# A helical minibinder on the face of a TOBE domain

The binder covered a largely nonpolar patch on a TOBE domain protein from Sulfurimonas. Leucine and isoleucine side chains on the target's strands formed the floor of the site, with a loop of exposed backbone at one edge and charged residues and the amino terminus around the rim.

Target sequence: MSHIIAQVQEIQSVQNLNILSFTCKDIALKMMSLDLNDTITKDSQVMLTCKPTAIAIGKNIQGELSYANQLHVTIVSLEVGQLLCALKLQFKEFVLESIITTDSQKRMQLQAGDEVTALIKSSDLSIKEVL

Starting minibinder of 70 residues: NQEEEEEKLEEILLDDAGILSRVMREDGITDEEEFVNEMREDLKQFFPGVADKVIERVVEKAKESYFAQQ

Predicted starting complex, target first:
Amino acid sequence: MSHIIAQVQEIQSVQNLNILSFTCKDIALKMMSLDLNDTITKDSQVMLTCKPTAIAIGKNIQGELSYANQLHVTIVSLEVGQLLCALKLQFKEFVLESIITTDSQKRMQLQAGDEVTALIKSSDLSIKEVL
Amino acid sequence: NQEEEEEKLEEILLDDAGILSRVMREDGITDEEEFVNEMREDLKQFFPGVADKVIERVVEKAKESYFAQQ
């Protein structure tokens, strides 16, 4: 199961739209949510998750990206199909999974041991559980 | 012919859908409707040019495999 544990640093709300910032091992994360459990406050510890099909991979990025969450990760392993490729990614003590096309995997020459960037939009990050 | 090409495409998609199914199983998806909706969404995201009827056959076969008794 792909998840990371983080602590809520700030919550900003406009009507029912909530913008949360978190810290995970000194790395800042951002989440946008339309519904937020009332029990979640500053300093809450939460389990964050992201759908593997929504995690993009960047390699040797130049310039700026609009992804609010840019995690430096190491590729641990690959499961390569004819069309889809699943990547197990190490981020600090956590393991995430990304699914991309095999065409992208081959074009980018991704392999185990590569250091890459996991890219996650703030709208694609979710709170699975309050710890 | 076109029917043979669709059948080959369907087989390839079904094999790769196994990767999506493994991920869904690790995520603990146990509801049939949830599985079907997520599988359809994922396949359409990656393969938007594939005819809907082929996608639906792959989704149905993947569902049958996912919920089969051991």

The binder's first two helices lay over target L84 and I99. The first met the target's G81–L83 loop, and the second faced target K51 and T53. All structures and outcomes here were computed, and none was checked by experiment. Each mutant was made from the working design, the best sequence up to that point.

## 1. L13→M + D16→N + V23→A + F46→Y

Binder L13 touched target L83, D16 hydrogen-bonded to the backbone of target Q82–L84, and V23 rested on target P52 and I99. Binder F46 lay among target T53, L84 and I99–T101.

Predicted binding was greatly reduced. Y46 kept the ring's contacts and added a hydrogen bond to the target's I99 backbone, but M13 lost contact, N16 let go of target Q82, and A23 only grazed its neighbours. Thinner packing may have outweighed the new bond.

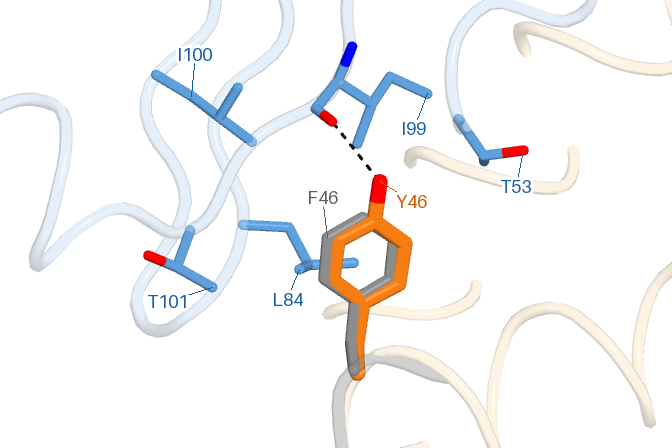
F46→Y beside target T53, L84 and I99–T101, with the old side chain gray, the new one orange and target residues blue. Here and below, any dashes link polar atoms that lie close in one sampled model; a bond that most other predictions lack is treated as absent in the text.

## 2. D16→E + F46→I

Binder D16 held the target loop by its backbone, while the F46 ring spanned the floor of the site. This mutant came out far behind in the prediction. E16 preserved the backbone hydrogen bonds, but I46 reached only target L84. The missing aromatic surface was the likelier cause, although the longer acid may also have shifted the first helix.

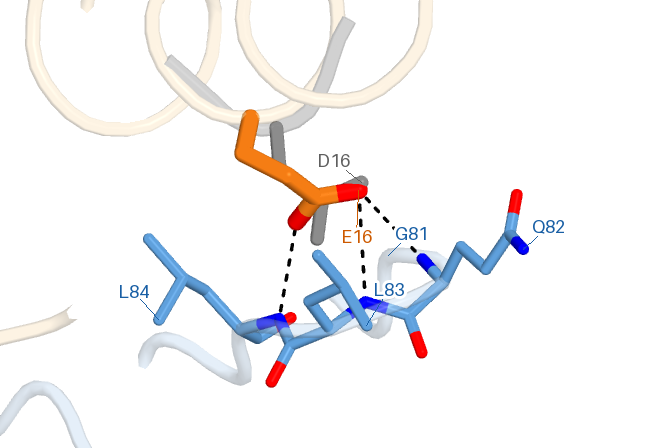
D16→E beside target G81, Q82, L83 and L84.

## 3. D15→E + D16→A

Binder D15 only brushed target Q82, whereas D16 packed along target G81–L84 and bonded to the backbone there. Predicted affinity was higher, and both mutations entered the working design.

E15 now lay against target G81 and hydrogen-bonded to the Q82 backbone, while A16 sat on target L84. Binder R22 and V23 gained packing against target E79 and E97, respectively. Burying a carboxylate means stripping away its water, so the pair may have held the loop at a lower cost, even with fewer hydrogen bonds.

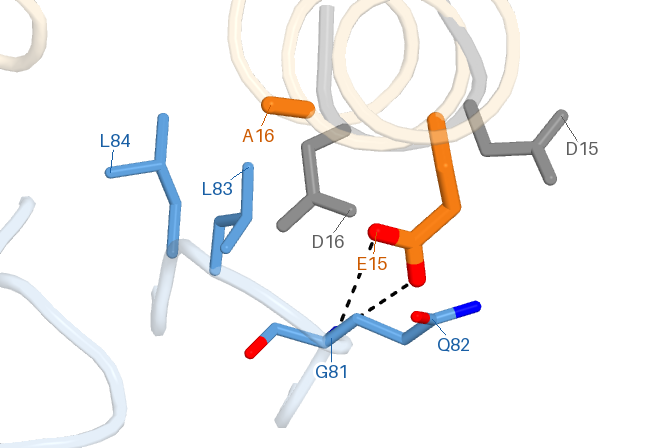
D15→E and D16→A along target G81–L84.

## 4. V23→I + E38→D

Binder V23 fitted against target P52, E97 and I99, and E38 formed a salt bridge with target K51. The modelled interface deteriorated. I23 kept the same neighbours, but D38 lost the lysine, and binder E26 parted from target K88. The shorter acid probably lacked reach, and the added bulk at position 23 may have nudged the helix.

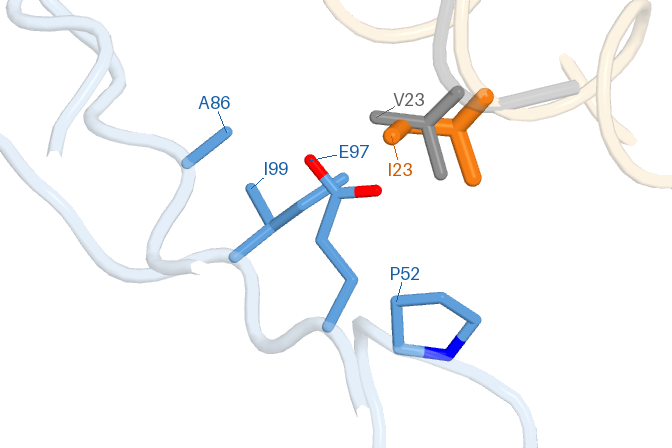
V23→I among target P52, A86, E97 and I99.

## 5. E15→V + E38→D + Q45→N + F47→I

Binder E15 and Q45 bonded to the backbone of target Q82 and T53, respectively. E38 paired with target K51, and F47 covered target L83 and L84. Predicted affinity was far lower. The binder could not be placed reliably, so its new contacts were unknown. Shortening side chains across the interface plausibly removed too much support at once.

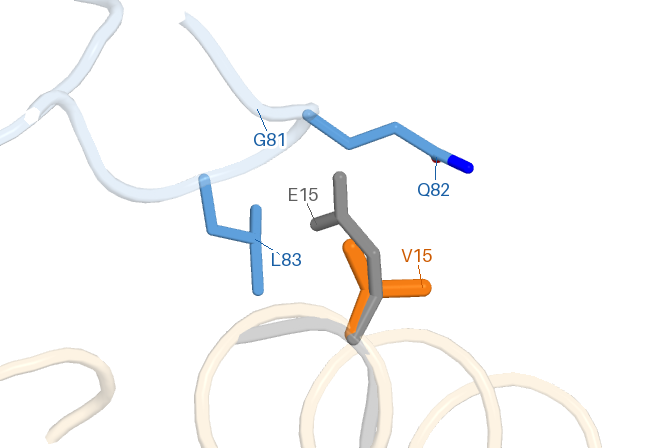
E15→V, overlaid on the working design's pose, near target G81, Q82 and L83.

## 6. E26→D + K53→R

Binder E26 bridged to target K88 but also lay near the acidic target E97. Binder K53, on the third helix, had no lasting contact. Predicted binding was essentially unchanged, and neither mutation was kept. D26 lost the bridge and stayed near target E97, while R53 remained unengaged. That salt bridge apparently contributed little.

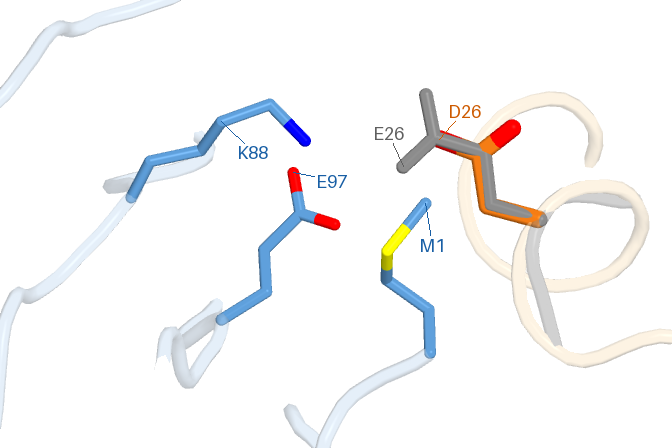
E26→D near target M1, K88 and E97.

## 7. E15→S + E26→D + Q45→R + F47→N

Binder E15 and Q45 held target backbone, E26 paired with target K88, and F47 lay over target L83 and L84. The modelled interface deteriorated sharply. S15 and N47 scarcely reached the loop, D26 lost its bridge, and R45 brought positive charge near target K51. Since E26→D had been tolerated, lost contacts at the other positions and charge repulsion were likelier explanations.

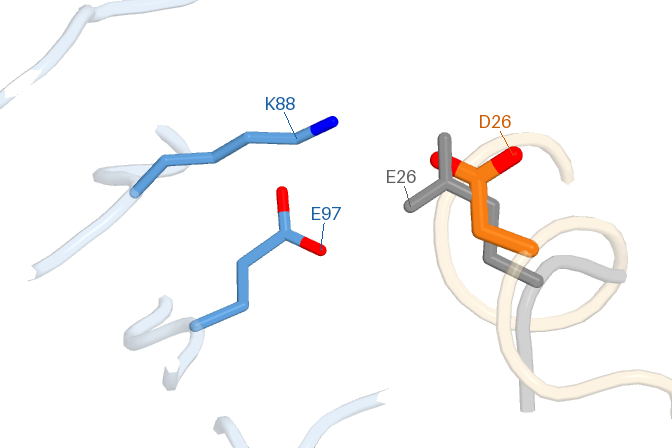
E26→D with target K88 and E97.

## 8. A16→D + V23→L + E26→N + D42→L

Binder A16 touched target L84, and V23 touched target P52, E97 and I99. E26 and D42 bridged to target K88 and K51, respectively. The mutant finished far behind in the prediction.

D16 regained backbone hydrogen bonds, but binder E15 lost its own, and the replacements at 26 and 42 made only glancing contact. L23 left target P52, while binder L20 came off target I99. Leucine may have fitted poorly where valine had sat, though its effect was not isolated.

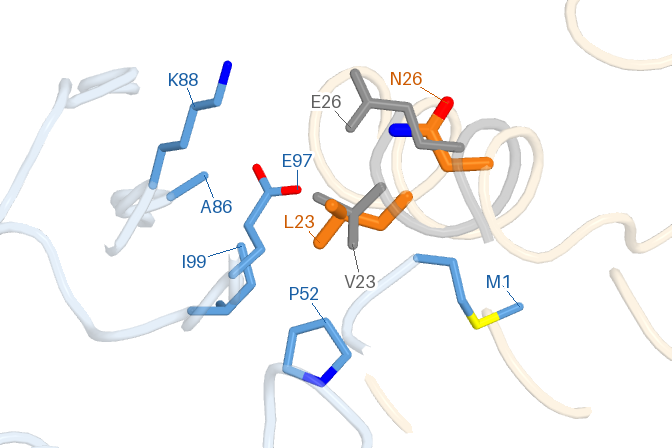
V23→L and E26→N near target P52, K88, E97 and I99.

## 9. E11→K + E15→Y + A16→S + V59→I

Binder E15 bonded to the target's Q82 backbone and A16 touched target L84, while E11 and V59 had no stable contacts. Predicted binding was much reduced. Y15 lay on target G81 and Q82 without the hydrogen bond, S16 still met target L84, and K11 and I59 stayed unengaged. Binder R22 and V23 lost some packing, but the contacts did not clearly explain so large a drop.

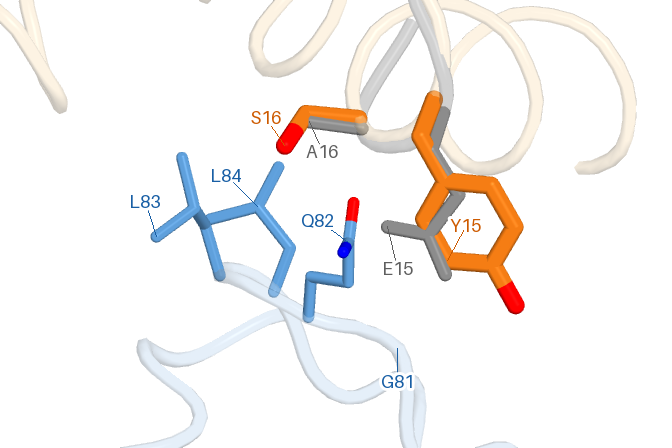
E15→Y and A16→S along target G81–L84.

## 10. E15→D + A16→D + V50→A + S65→A

Binder E15 and A16 met target G81, Q82 and L84, whereas V50 and S65 lay outside the interface. Predicted affinity was lower. With the original aspartates restored, D16 again bonded to the target backbone and D15 hardly reached target Q82. Neither new alanine made contact, which supported the inference that the loop favored the glutamate–alanine pair.

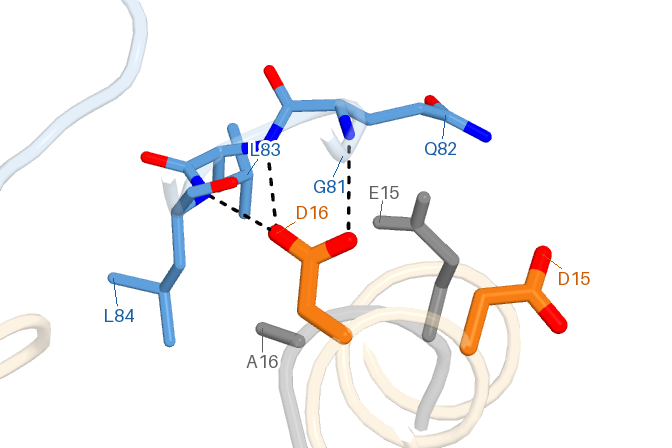
E15→D and A16→D beside target G81–L84.

## 11. E26→D + D27→E + F35→Y + D42→A

Binder E26 and D42 bridged to target K88 and K51, respectively. D27 skimmed target S2 and P52, and F35 had no steady partner. This mutant came out ahead in the prediction and became the working design.

E27 packed against target S2 and P52 and hydrogen-bonded to the serine's side chain and backbone. D26 made a main-chain hydrogen bond with target M1. Both old bridges were gone, A42 only grazed target T53 and Y35 made no contact, but binder E38 and E41 still held target K51. The longer acid's reach to the amino terminus was a plausible source of the gain, though the mutations were assessed together.

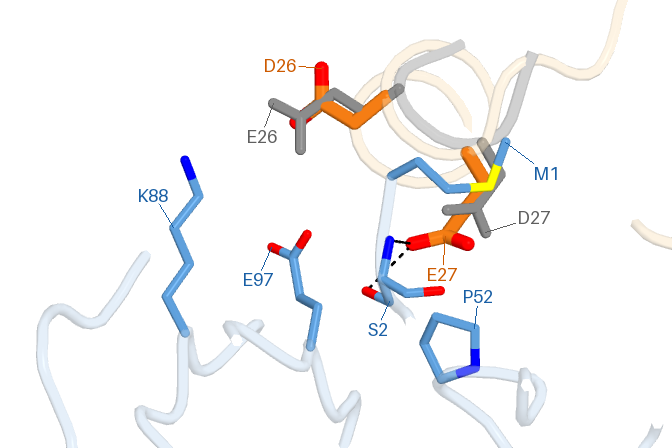
E26→D and D27→E near target M1, S2, P52, K88 and E97.

## 12. E15→D + A16→Q

Binder E15 engaged target G81 and Q82, and A16 now touched both target L83 and L84. Predicted affinity was about the same, so the working design stood. D15 lost contact, while Q16 hydrogen-bonded to the backbone of both leucines. A neutral amide, cheaper to bury than a carboxylate, may have compensated for the loss next door.

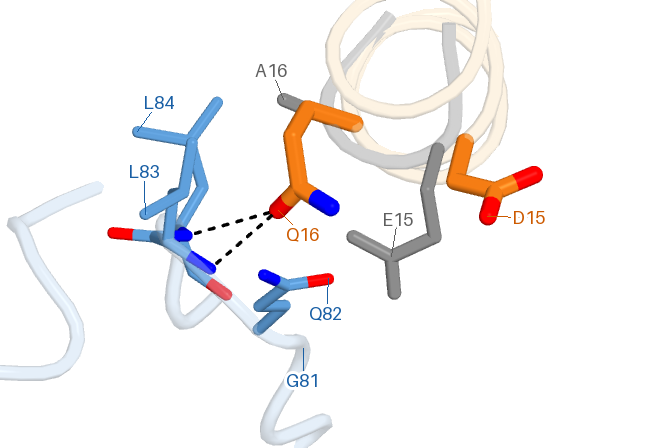
E15→D and A16→Q along target G81–L84.

## 13. L13→M + E15→G

Binder L13 lightly touched target L83, and E15 held the target's Q82 backbone. Predicted binding was strongly reduced. Neither replacement kept a stable contact, binder A16 lost target L83, and F47 lost target L84. Glycine may have loosened the helix, and methionine may have changed the packing that supported these neighbours.

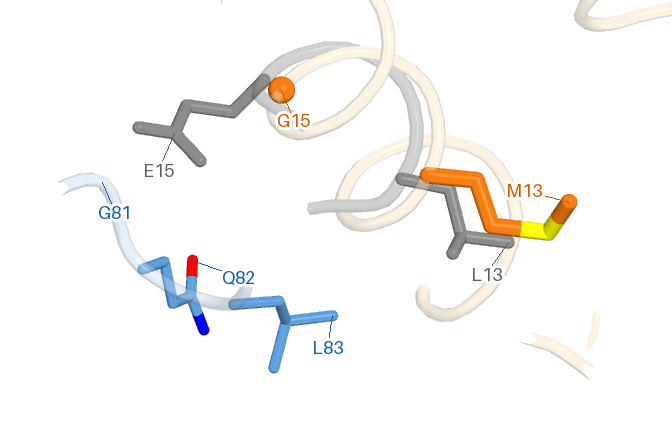
L13→M and E15→G near target G81, Q82 and L83.

## 14. A16→S + K63→R

Binder A16 rested on target L83 and L84, while K63, on the third helix, had no target partner. The mutant came out roughly level in the prediction and was not carried forward. S16 retained target L84, and R63 made no contact. Position 16 appeared to tolerate a small polar group.

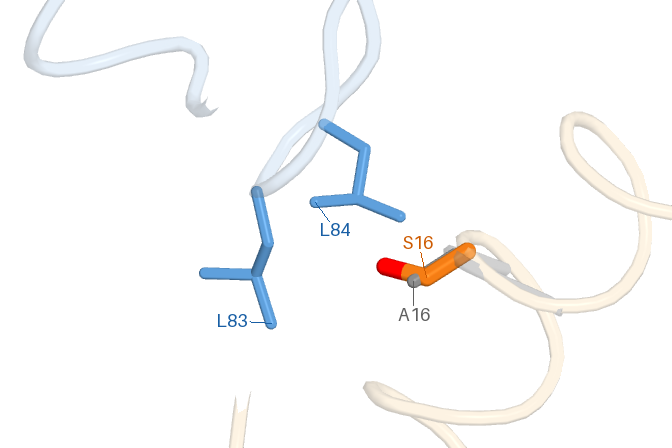
A16→S beside target L83 and L84.

## 15. V23→I + E27→D

Binder V23 sat against target P52, E97 and I99, and E27 engaged target S2 and P52. Predicted affinity was much lower. I23 kept the valine's partners, but D27 had no lasting contact. This suggested that glutamate's extra methylene was needed to reach the serine, although isoleucine, also present in mutant 4, may have shared the cost.

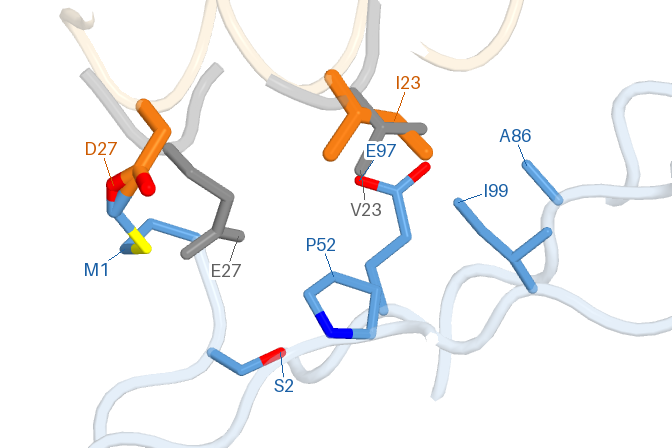
V23→I and E27→D near target S2, P52, E97 and I99.

## 16. L13→V + R22→Q

Binder L13 grazed target L83, and R22 formed salt bridges with target E79 and E97. The modelled interface deteriorated markedly. V13 lost contact and Q22 only brushed target E79, while new packing by binder I19 failed to compensate. Removing the positive charge between the target's acids was a likely cause, though valine may also have weakened the helix.

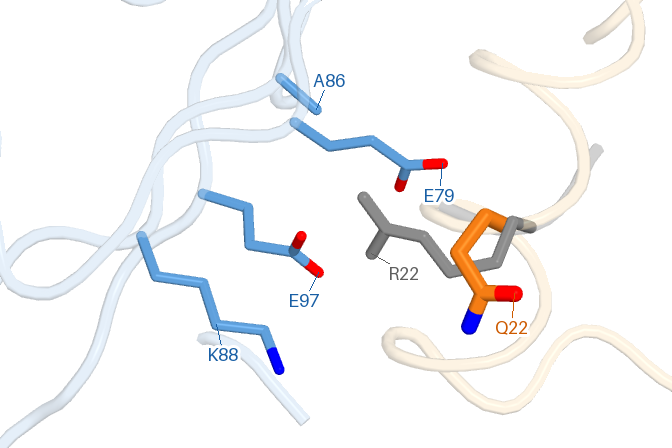
R22→Q among target E79, A86, K88 and E97.

## 17. I12→L + E15→K

Binder I12 lay against target Q82 and L83, and E15 met target G81 and the Q82 backbone. Predicted binding was practically unchanged, and the working design was retained. L12 touched only target Q82, and K15 hydrogen-bonded to that residue's side chain. The tolerated charge reversal suggested that position 15 offered a polar contact for which negative charge was unnecessary.

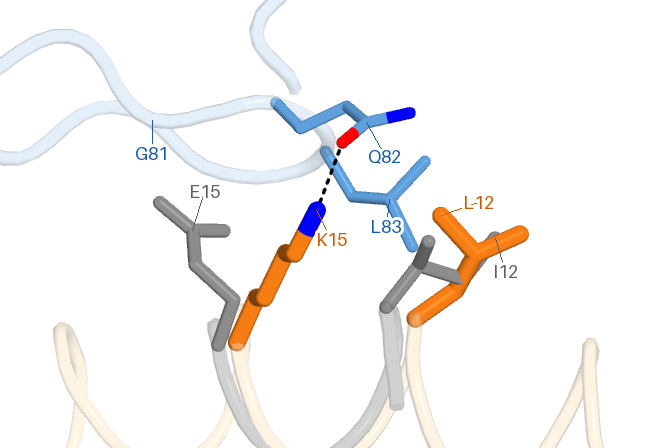
I12→L and E15→K beside target G81, Q82 and L83.

## 18. L13→I + E38→T + E41→V + F47→Q

Binder E38 and E41 both paired with target K51, F47 covered target L83 and L84, and L13 skimmed target L83. The mutant fell far behind in the prediction. I13 remained marginal, T38 and V41 left the lysine unpaired, and Q47 lost target L84. Losses of charge pairing and nonpolar cover probably both contributed.

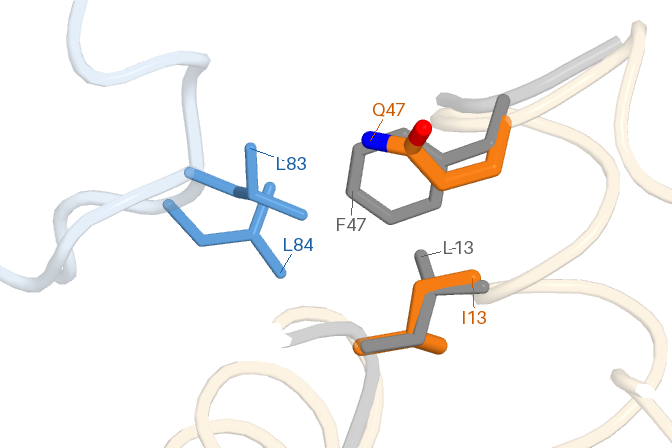
L13→I and F47→Q near target L83 and L84.

## 19. I19→S + V23→L + E27→W + F46→Q

Binder I19 lightly touched target E79, G81, L84 and A86. V23 and F46 both pressed on target I99, and E27 bonded to target S2. Predicted affinity was far lower, and no dependable bound arrangement emerged from which to read contacts. Polar replacements at 19 and 46 may have eroded the nonpolar face, with larger residues at 23 and 27 adding crowding.

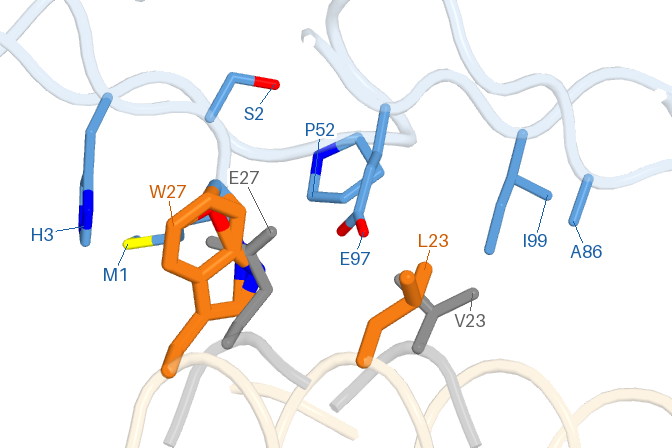
V23→L and E27→W with target M1–H3, P52, A86, E97 and I99.

## What the predictions favor

The best design was mutant 11, which carried D15→E + D16→A + E26→D + D27→E + F35→Y + D42→A. It came out far ahead of the start in the prediction, with a confidently modelled interface.

Final sequence: NQEEEEEKLEEILLEAAGILSRVMRDEGITDEEEYVNEMREALKQFFPGVADKVIERVVEKAKESYFAQQ

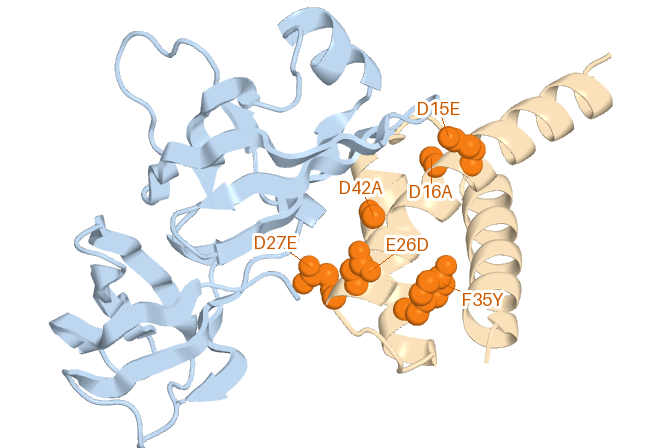
The final complex, with the target pale blue, the binder pale orange and side chains that differ from the start as orange spheres.

The predictions favored a nonpolar centre, with binder F46 spanning target T53, L84 and I99–T101, F47 covering target L83 and L84, and L20 and a compact V23 against target I99. Every mutant altered at binder position 13, 23, 46 or 47 fared worse, although each carried other mutations too.

Around that centre, they favored polar side chains long enough to reach their partners: binder R22 between target E79 and E97, E27 at target S2, E38 and E41 at target K51, and Q45 at the target's T53 backbone. At the target loop, a long polar residue at binder position 15 suited a small neutral one at 16, and aspartate followed by glutamine did about as well. The salt bridges from binder positions 26 and 42 appeared dispensable.

On these predictions, the choices to avoid were aspartate at binder position 16, glycine at 15, shortened acids at 27 and 38, loss of the positive charge at 22, a new positive charge near target K51, and smaller or polar replacements for the central phenylalanines.